The target is a HicB-like antitoxin domain-containing protein from the Terrabacteria group: MRRFAVVLTPDLQDGGYVVTVPSLPGCVTEGDTVEEALANAKDAIALYLQYLNDKGEVPPLDPQSIVATVEVD

The starting binder is an antibody Fv: VH: DVQLQESGPGLVKPSQSLSLTCTVTGYSINRFYYLNWIRQFPGNKLEWMGYISYDGRTRYNPSLKSRISITRDTSKNQFFLQLNSVTTEDTATYYCAIQLFRDQYWGQGTLVTVSA VL: DIVLTQSPTIMSVSPGEKVTLTCSASSSVSTNELYWYQQKPGSSPKVWIYSTSNLASGVPARFSGSGSGTSYSLTISSMEAEDAASYFCLQQSKGLWTFGGGTKLELK

Predicted starting complex, target first:
């Protein structure tokens, strides 16, 4: 089982969320809700891994990344 | 290998609509992808016009939003551009392109001239 | 809206010289969203560098990319004749594409 960090960014123009995968350049998808965006991200990541396999590339290792926010003044 | 080919009229009169077809081979457009239209003006400036995604969702360049429509026919593996109310400023080479993760595949482009 | 500025519009370079092309953004752009394209006359643009620094398949190792925030560059360590082309930067914020104006690289 592989885990990939994802970042959901609200789409202020069209609503919903755009999903990016920091460890997988070019892996971008979207969804109208957080639930849909995460489901679409799972599908996109699975396709990305197949795309890497077809190219003979080894997927990046997930180093158990932590995503956090900090406040600044 | 993924290949794209633009087709449509090369000459369009002002105030009419520009309609182009992109035919895709080597990849099914009902799978994961973003299907884009891009144009390149005389003088080499590039402009992204918009996309249609694998689930049929469209996004358009705000400068074109009132005049543009992008559609697809997955049974024919084709997607389409319609640009309404054209002027001579819409004269450009039109490209279709598919984004597949890190890769992008572009057609050869088709020149569309808008003149009386 | 983000504006990408490439200067100069035309650059003439002798064979073997180091080339640096720049792309300036009006506001910060994620390194994952910054691309470079190469276009030769009569051909469509091709992705040359993706996500700031990753070479597309088939791109010679003499090319490299770097940058962050509002300042990005494409470098050719030693100019070769086949490198004469127009180069465009692109950013893809939220799936929306914005191109720079391009730099035409000529062999002197």
């Amino acid at each position: 089982m592989r885990r990939f960090a994802v970042v959901l960014t609200p789409d202020l123009q069209d609503g919903g969320y755009v999903v990016t995968v920091p460890s997988l350049p070019g892996c971008v998808t979207e969804g109208d809700t957080v639930e849909e965006a995460l489901a679409n991200a799972k599908d996109a990541i699975a396709l990305y891994l197949q795309y890497l396999n077809d190219k003979g590339e080894v997927p990046p290792l997930d180093p158990q990344s932590i995503v956090a926010t900090v406040e600044v003044d | 290998d993924v290949q794209l080919q633009e087709s449509g009229p090369g000459l369009v009169k002002p105030s009419q609509s520009l309609s182009l077809t992109c035919t895709v081979t080597g990849y099914s457009i009902n799978r994961f992808y973003y299907l884009n239209w891009i144009r390149q003006f005389p003088g080499n400036k590039l402009e992204w016009m918009g996309y249609i995604s694998y689930d049929g969702r469209t996004r358009y360049n705000p400068s074109l939003k009132s005049r543009i429509s992008i559609t697809r026919d997955t049974s024919k593996n084709q997607f389409f551009l319609q640009l309404n109310s054209v002027t001579t400023e819409d004269t450009a080479t039109y490209y279709c392109a598919i984004q597949l993760f890190r890769d992008q595949y572009w057609g050869q482009g088709t020149l569309v001239t808008v003149s009386a | 809206d983000i504006v990408l500025t490439q200067s100069p519009t035309i650059m003439s370079v002798s064979p073997g010289e180091k080339v640096t092309l720049t792309c300036s953004a009006s506001s910060s752009v994620s390194t994952n969203e910054l691309y470079w394209y190469q276009q030769k006359p009569g051909s469509s643009p091709k992705v040359w560098i993706y996500s700031t620094s990753n070479l597309a398949s088939g791109v010679p190792a003499r090319f490299s990319g770097s940058g962050s925030g509002t300042s990005y560059s494409l470098t050719i360590s030693s100019m070769e004749a086949e490198d004469a082309a127009s180069y465009f930067c692109l950013q893809q914020s939220k799936g929306l594409w914005t191109f720079g104006g391009g730099t035409k690289l000529e062999l002197k």

Numbering runs sequentially along each chain. The target site includes strand residues Asp11 and Val28 to Glu30, loop residues Asp14, Pro25, Gly26 and Asp32, and helical residues Asn40, Leu47, Tyr48 and Tyr51. All structures are models, and all binding effects are computed from them rather than measured. Each variant is compared with the parent, the best design so far.

Is predicted binding worse or better with heavy-chain p.Arg57Asn/p.Phe101Val?

Result: Far worse. In the parent, heavy-chain Arg57 forms a salt bridge with target Asp32, and heavy-chain Phe101 rests against target Leu47, Tyr48 and Tyr51. The variant cannot be placed reliably, so the lost charge, the lost ring or both may be responsible.

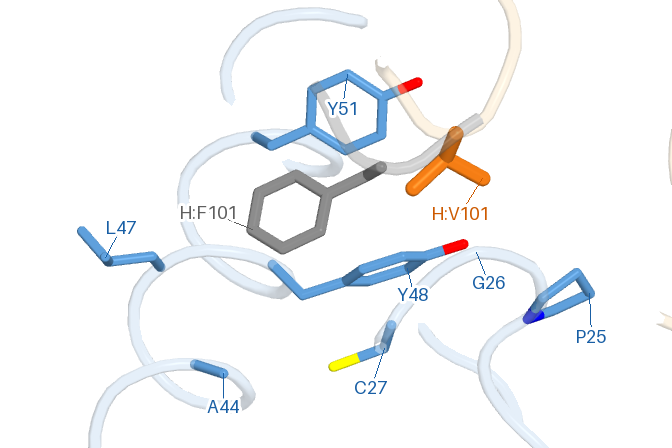
Heavy-chain p.Phe101Val overlaid on the parent's pose, with the old side chain gray, the new one orange and target residues, including Leu47, Tyr48 and Tyr51, blue. Dashes in these pictures mark polar contacts in a single prediction; the discussion ignores those that don't recur across predictions.

With heavy-chain p.Arg102Met/p.Asp103Ser, does the binder become less sticky?

Result: Yes, it is predicted to be far less sticky. Heavy-chain Arg102 and Asp103 pair with target Glu57 and Lys55 respectively, and both hydrogen-bond to target Tyr51. Neutral replacements cannot form those salt bridges, and no dependable binding pose emerges.

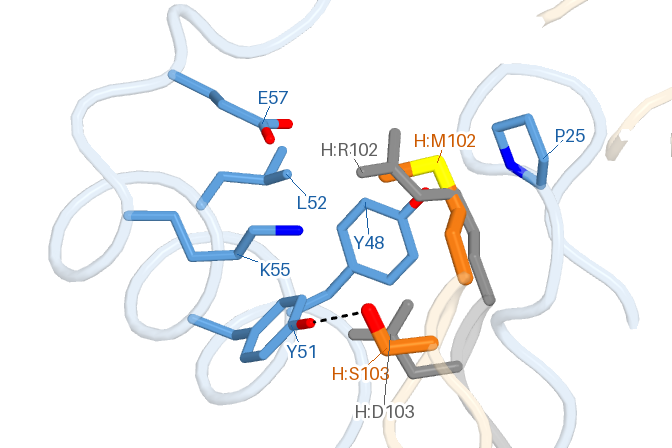
Heavy-chain p.Arg102Met/p.Asp103Ser with target Tyr51, Lys55 and Glu57.

Does heavy-chain p.Arg57Ser/p.Arg59Tyr give the target a stronger partner?

Result: No, a far weaker one is predicted. Both substitutions remove positive charges facing an acidic patch, target Asp11, Glu30 and Asp32. That plausibly explains the drop, though the variant's pose is too uncertain to read.

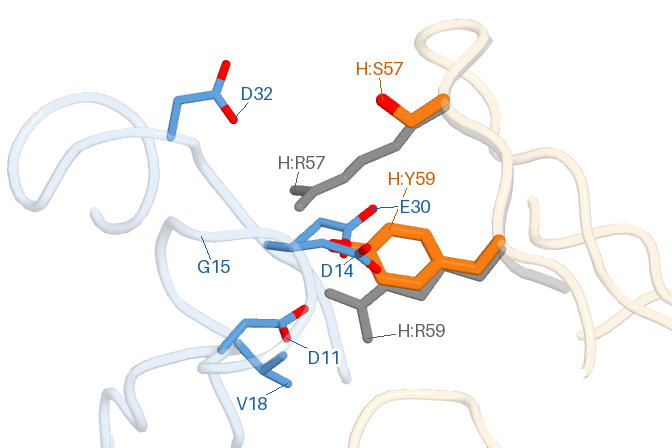
Heavy-chain p.Arg57Ser/p.Arg59Tyr overlaid on the parent's pose, with target Asp11, Glu30 and Asp32.

Is modelled binding worse or better with heavy-chain p.Arg59Val/p.Arg102Leu?

Result: Worse. Heavy-chain Val59 loses the salt bridges to target Asp11 and Glu30. Heavy-chain Leu102 lies against target Pro25 and Gly26 but gives up the bridge to Glu57. New packing of heavy-chain Leu100 against target Tyr51 apparently cannot compensate.

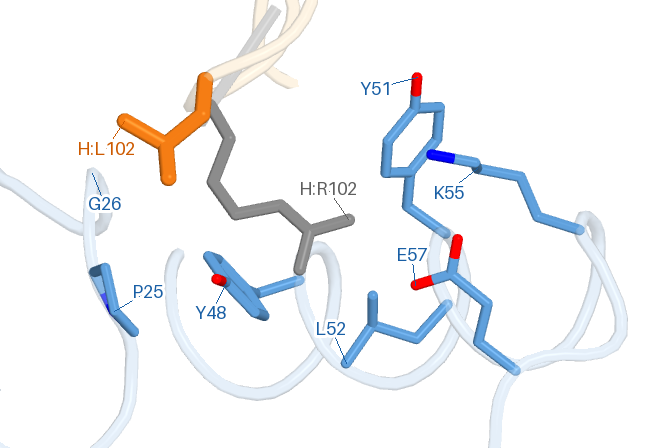
Heavy-chain p.Arg102Leu with target Pro25, Gly26 and Glu57.

Does heavy-chain p.Leu100Tyr/p.Arg102Leu make the binder less sticky?

Result: No, it is predicted to be stickier, and becomes the parent. Heavy-chain Tyr100 packs against target Tyr51, which leucine only grazed. Heavy-chain Leu102 contacts target Pro25 and hydrogen-bonds through its backbone to target Tyr51. The previous variant shares this leucine, so the difference presumably comes from adding the aromatic ring, keeping heavy-chain Arg59, or both.

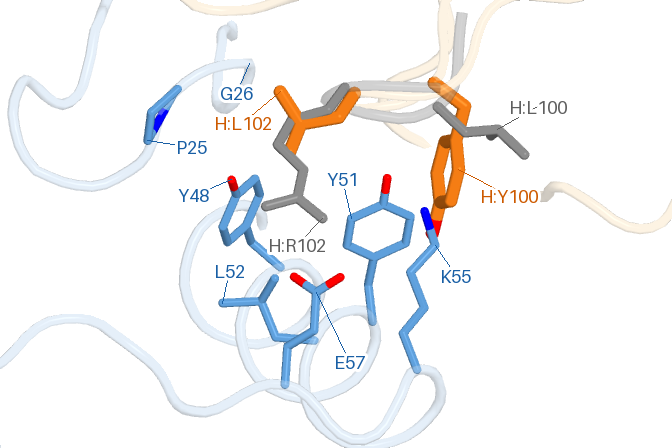
Heavy-chain p.Leu100Tyr/p.Arg102Leu with target Pro25 and Tyr51.

Does the target gain a stronger partner with heavy-chain p.Tyr34Leu/p.Gln104Lys?

Result: No, the prediction is a weaker one. Heavy-chain Tyr34 hydrogen-bonds to the backbone of target Val28 and packs against Val28 and Glu30, whereas leucine holds no lasting contact. Heavy-chain position 104 has none before or after, making the lost tyrosine the likelier cause.

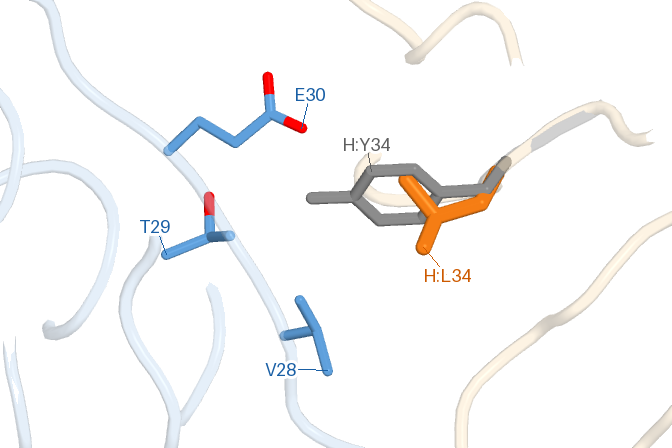
Heavy-chain p.Tyr34Leu with target Val28, Thr29 and Glu30.

Is computed binding worse or better with heavy-chain p.Asp55Leu/p.Gln104Phe?

Result: Better, and both substitutions carry forward. Heavy-chain Asp55 holds a negative charge near target Glu30, while leucine packs against that residue. Relief of repulsion may outweigh the loss of heavy-chain Tyr34's packing and of a salt bridge from heavy-chain Arg31 to target Asp43. Heavy-chain Phe104 makes no consistent contact, though an indirect contribution remains possible.

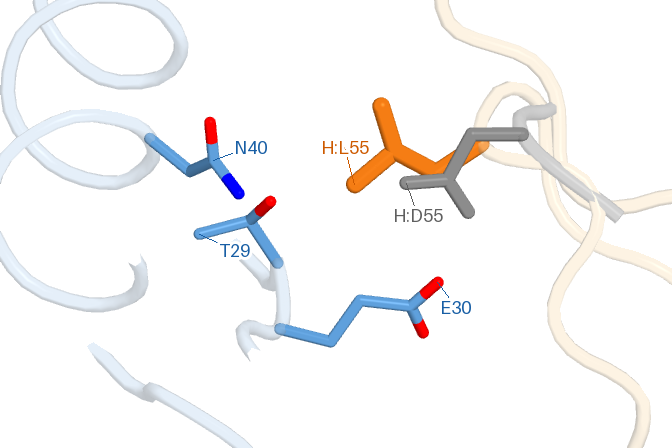
Heavy-chain p.Asp55Leu with target Thr29, Glu30 and Asn40.

With heavy-chain p.Phe101Asp/p.Asp103Glu, is the binder less sticky?

Result: Yes, far less by prediction. Aspartate puts a charge where heavy-chain Phe101 nestles among target Cys27, Leu47, Tyr48 and Tyr51, probably a poor setting for it. The longer heavy-chain Glu103 may also disturb the hydrogen bond to target Tyr51. No trustworthy pose is available to check either idea.

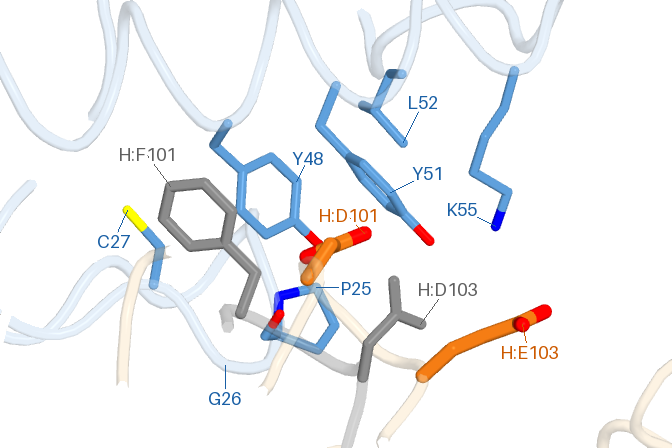
Heavy-chain p.Phe101Asp/p.Asp103Glu with target Cys27, Tyr48 and Tyr51.

Does heavy-chain p.Leu55His/p.Arg59His make a stronger partner than the parent?

Result: No, it is modelled as weaker. Heavy-chain His55 packs against target Asn40 instead of Glu30. Heavy-chain His59 still reaches target Asp11, but a hydrogen bond replaces the salt bridge. Histidine is mostly uncharged, which may suit this acidic patch less well.

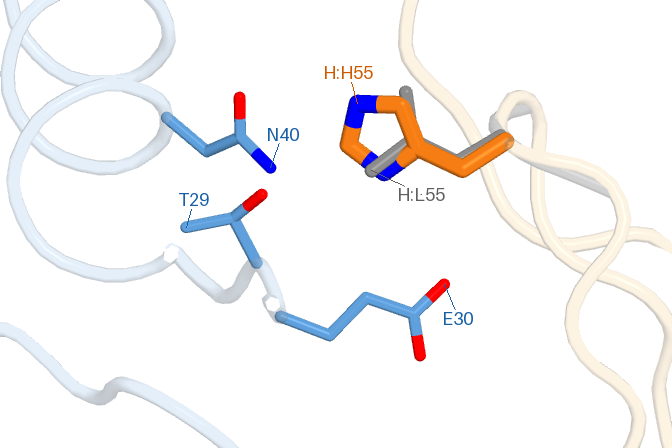
Heavy-chain p.Leu55His with target Glu30 and Asn40.

Is predicted binding worse or better with heavy-chain p.Leu102Tyr/light-chain p.Ser51Thr?

Result: Worse. Heavy-chain Tyr102 leaves target Pro25 but adds hydrogen bonds to target Tyr48 and the Gly26 backbone, plus packing against Tyr48 and Tyr51. Light-chain Thr51 loses serine's faint touch on target Pro25. These contacts do not readily explain the decline.

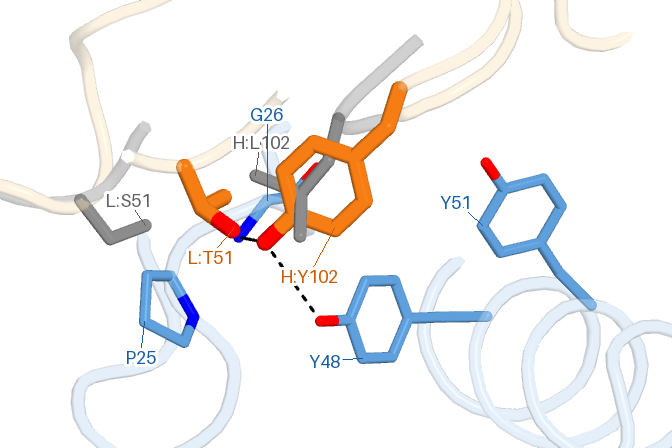
Heavy-chain p.Leu102Tyr/light-chain p.Ser51Thr with target Pro25, Gly26, Tyr48 and Tyr51.

Does the binder become less sticky with heavy-chain p.Phe32Tyr/p.Arg57Lys?

Result: No, it is computed to be stickier, and is the new parent. Heavy-chain Tyr32 trades packing against target Thr29, Ala44 and Leu47 for packing against Val28 and a hydrogen bond to its backbone. Heavy-chain Lys57 stays positive and keeps contact with target Gly15 and Glu30, exchanging the salt bridge to target Asp32 for a hydrogen bond to the Asp14 backbone. Heavy-chain Tyr34 and Leu55 also gain packing, against target Val28 and Asn40 respectively. Either substitution could drive the gain.

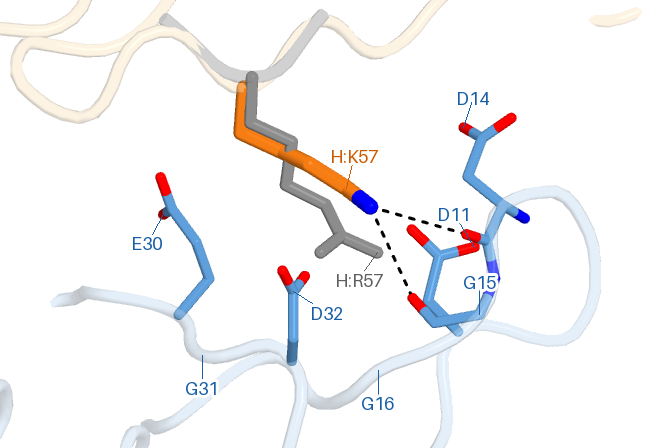
Heavy-chain p.Arg57Lys with target Asp14, Gly15, Glu30 and Asp32.

Does heavy-chain p.Leu55Arg/p.Tyr100Met offer the target a stronger partner?

Result: No, a weaker one is expected. Heavy-chain Arg55 gains salt bridges to target Glu30 and Glu36, but heavy-chain Met100 only brushes target Tyr51. The lost aromatic packing may outweigh the new charge pairs.

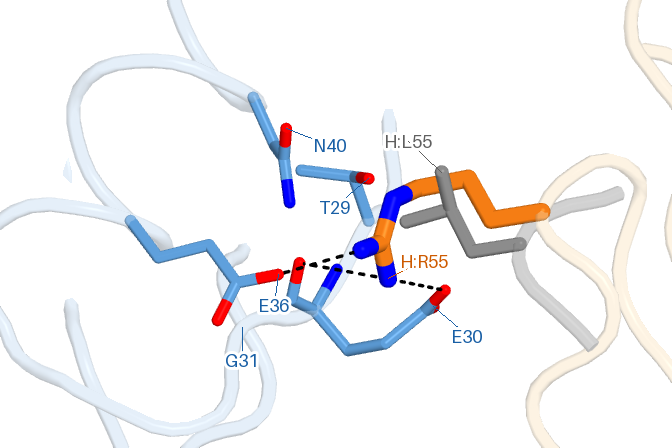
Heavy-chain p.Leu55Arg with target Glu30, Glu36 and Asn40.

Is modelled binding worse or better with heavy-chain p.Tyr34Ser/p.Leu102Val?

Result: Worse. Heavy-chain Ser34 loses contact with target Val28 and Glu30, and heavy-chain Val102 scarcely reaches target Pro25, Gly26 and Tyr51. Both side chains seem too short.

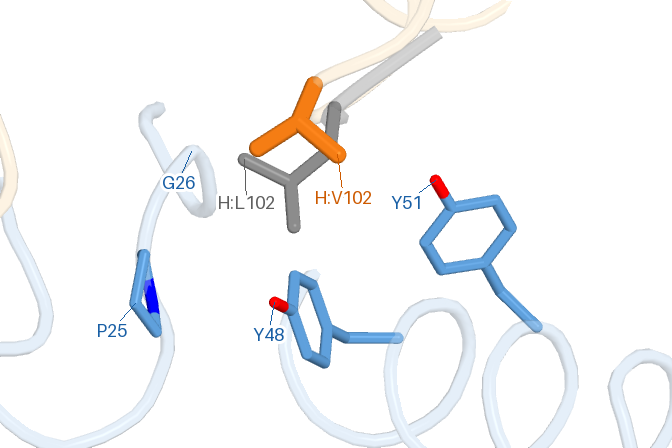
Heavy-chain p.Leu102Val with target Pro25, Gly26 and Tyr51.

Is the binder less sticky with heavy-chain p.Tyr100Phe/p.Asp103Arg?

Result: Yes, it is predicted to be far less sticky. Heavy-chain Phe100 keeps packing against target Tyr51, but heavy-chain positions 102 and 103 both lose their hydrogen bonds to it. The arginine, which also brings positive charge near target Lys55, is the likelier cause.

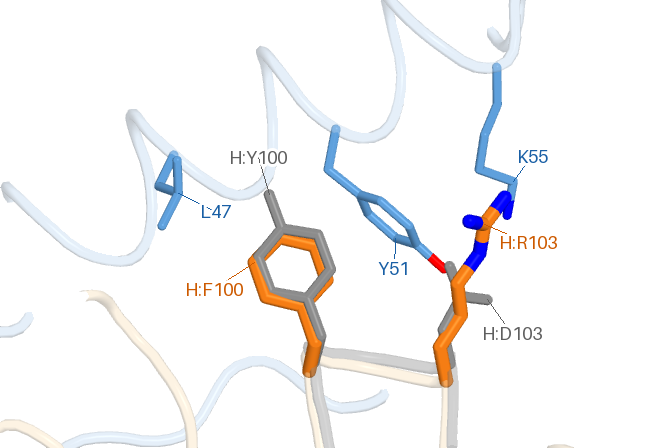
Heavy-chain p.Tyr100Phe/p.Asp103Arg with target Leu47, Tyr51 and Lys55.

Does heavy-chain p.Lys57Gln/light-chain p.Ser51Tyr yield a stronger partner?

Result: No, a far weaker one in the model. Heavy-chain Gln57 still touches target Glu30 but loses the hydrogen bonds to the target backbone at Asp14 and Gly15. Light-chain Tyr51 gains packing against target Pro25. Losing lysine's charge and bonds plausibly dominates, although the tyrosine is not tested alone.

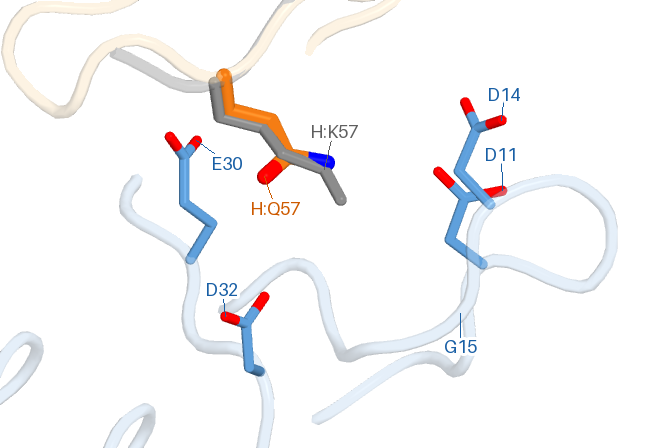
Heavy-chain p.Lys57Gln with target Asp14, Gly15 and Glu30.

The best design overall carries heavy-chain p.Phe32Tyr/p.Asp55Leu/p.Arg57Lys/p.Leu100Tyr/p.Arg102Leu/p.Gln104Phe. Its interface is confidently modelled, and it is predicted to bind far better than the starting binder.

Final sequence: VH: DVQLQESGPGLVKPSQSLSLTCTVTGYSINRYYYLNWIRQFPGNKLEWMGYISYLGKTRYNPSLKSRISITRDTSKNQFFLQLNSVTTEDTATYYCAIQYFLDFYWGQGTLVTVSA VL: DIVLTQSPTIMSVSPGEKVTLTCSASSSVSTNELYWYQQKPGSSPKVWIYSTSNLASGVPARFSGSGSGTSYSLTISSMEAEDAASYFCLQQSKGLWTFGGGTKLELK

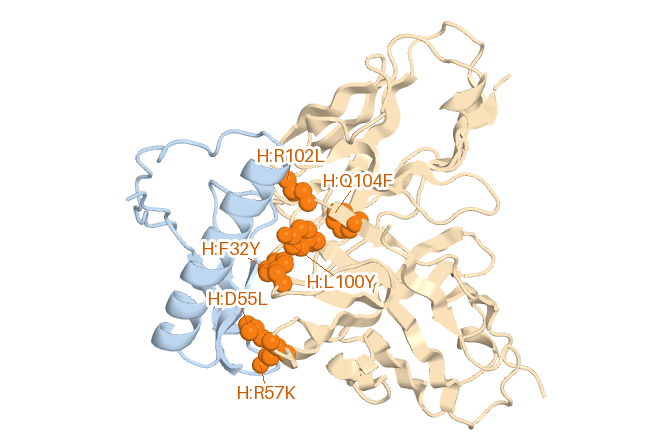
The final complex, with the target pale blue, the binder pale orange and changed side chains as orange spheres.

What does this target want? Every variant changes a pair of residues, so individual preferences are inferences. At the target's acidic patch, the predictions favor lysine or arginine at heavy-chain 57, arginine at 59 and a neutral leucine at 55. They favor tyrosines at heavy-chain 32 and 34, which combine packing and hydrogen bonding along the target strand from Val28 to Glu30.

Around target Tyr51 and Pro25, they favor aromatic rings at heavy-chain 100 and 101, leucine at 102 and a hydrogen-bonding aspartate at 103. They disfavor neutralizing heavy-chain 57 or 59, shrinking 34 or 101, and replacing the aspartate at 103. Extra hydrogen bonds or salt bridges alone do not ensure better predicted binding.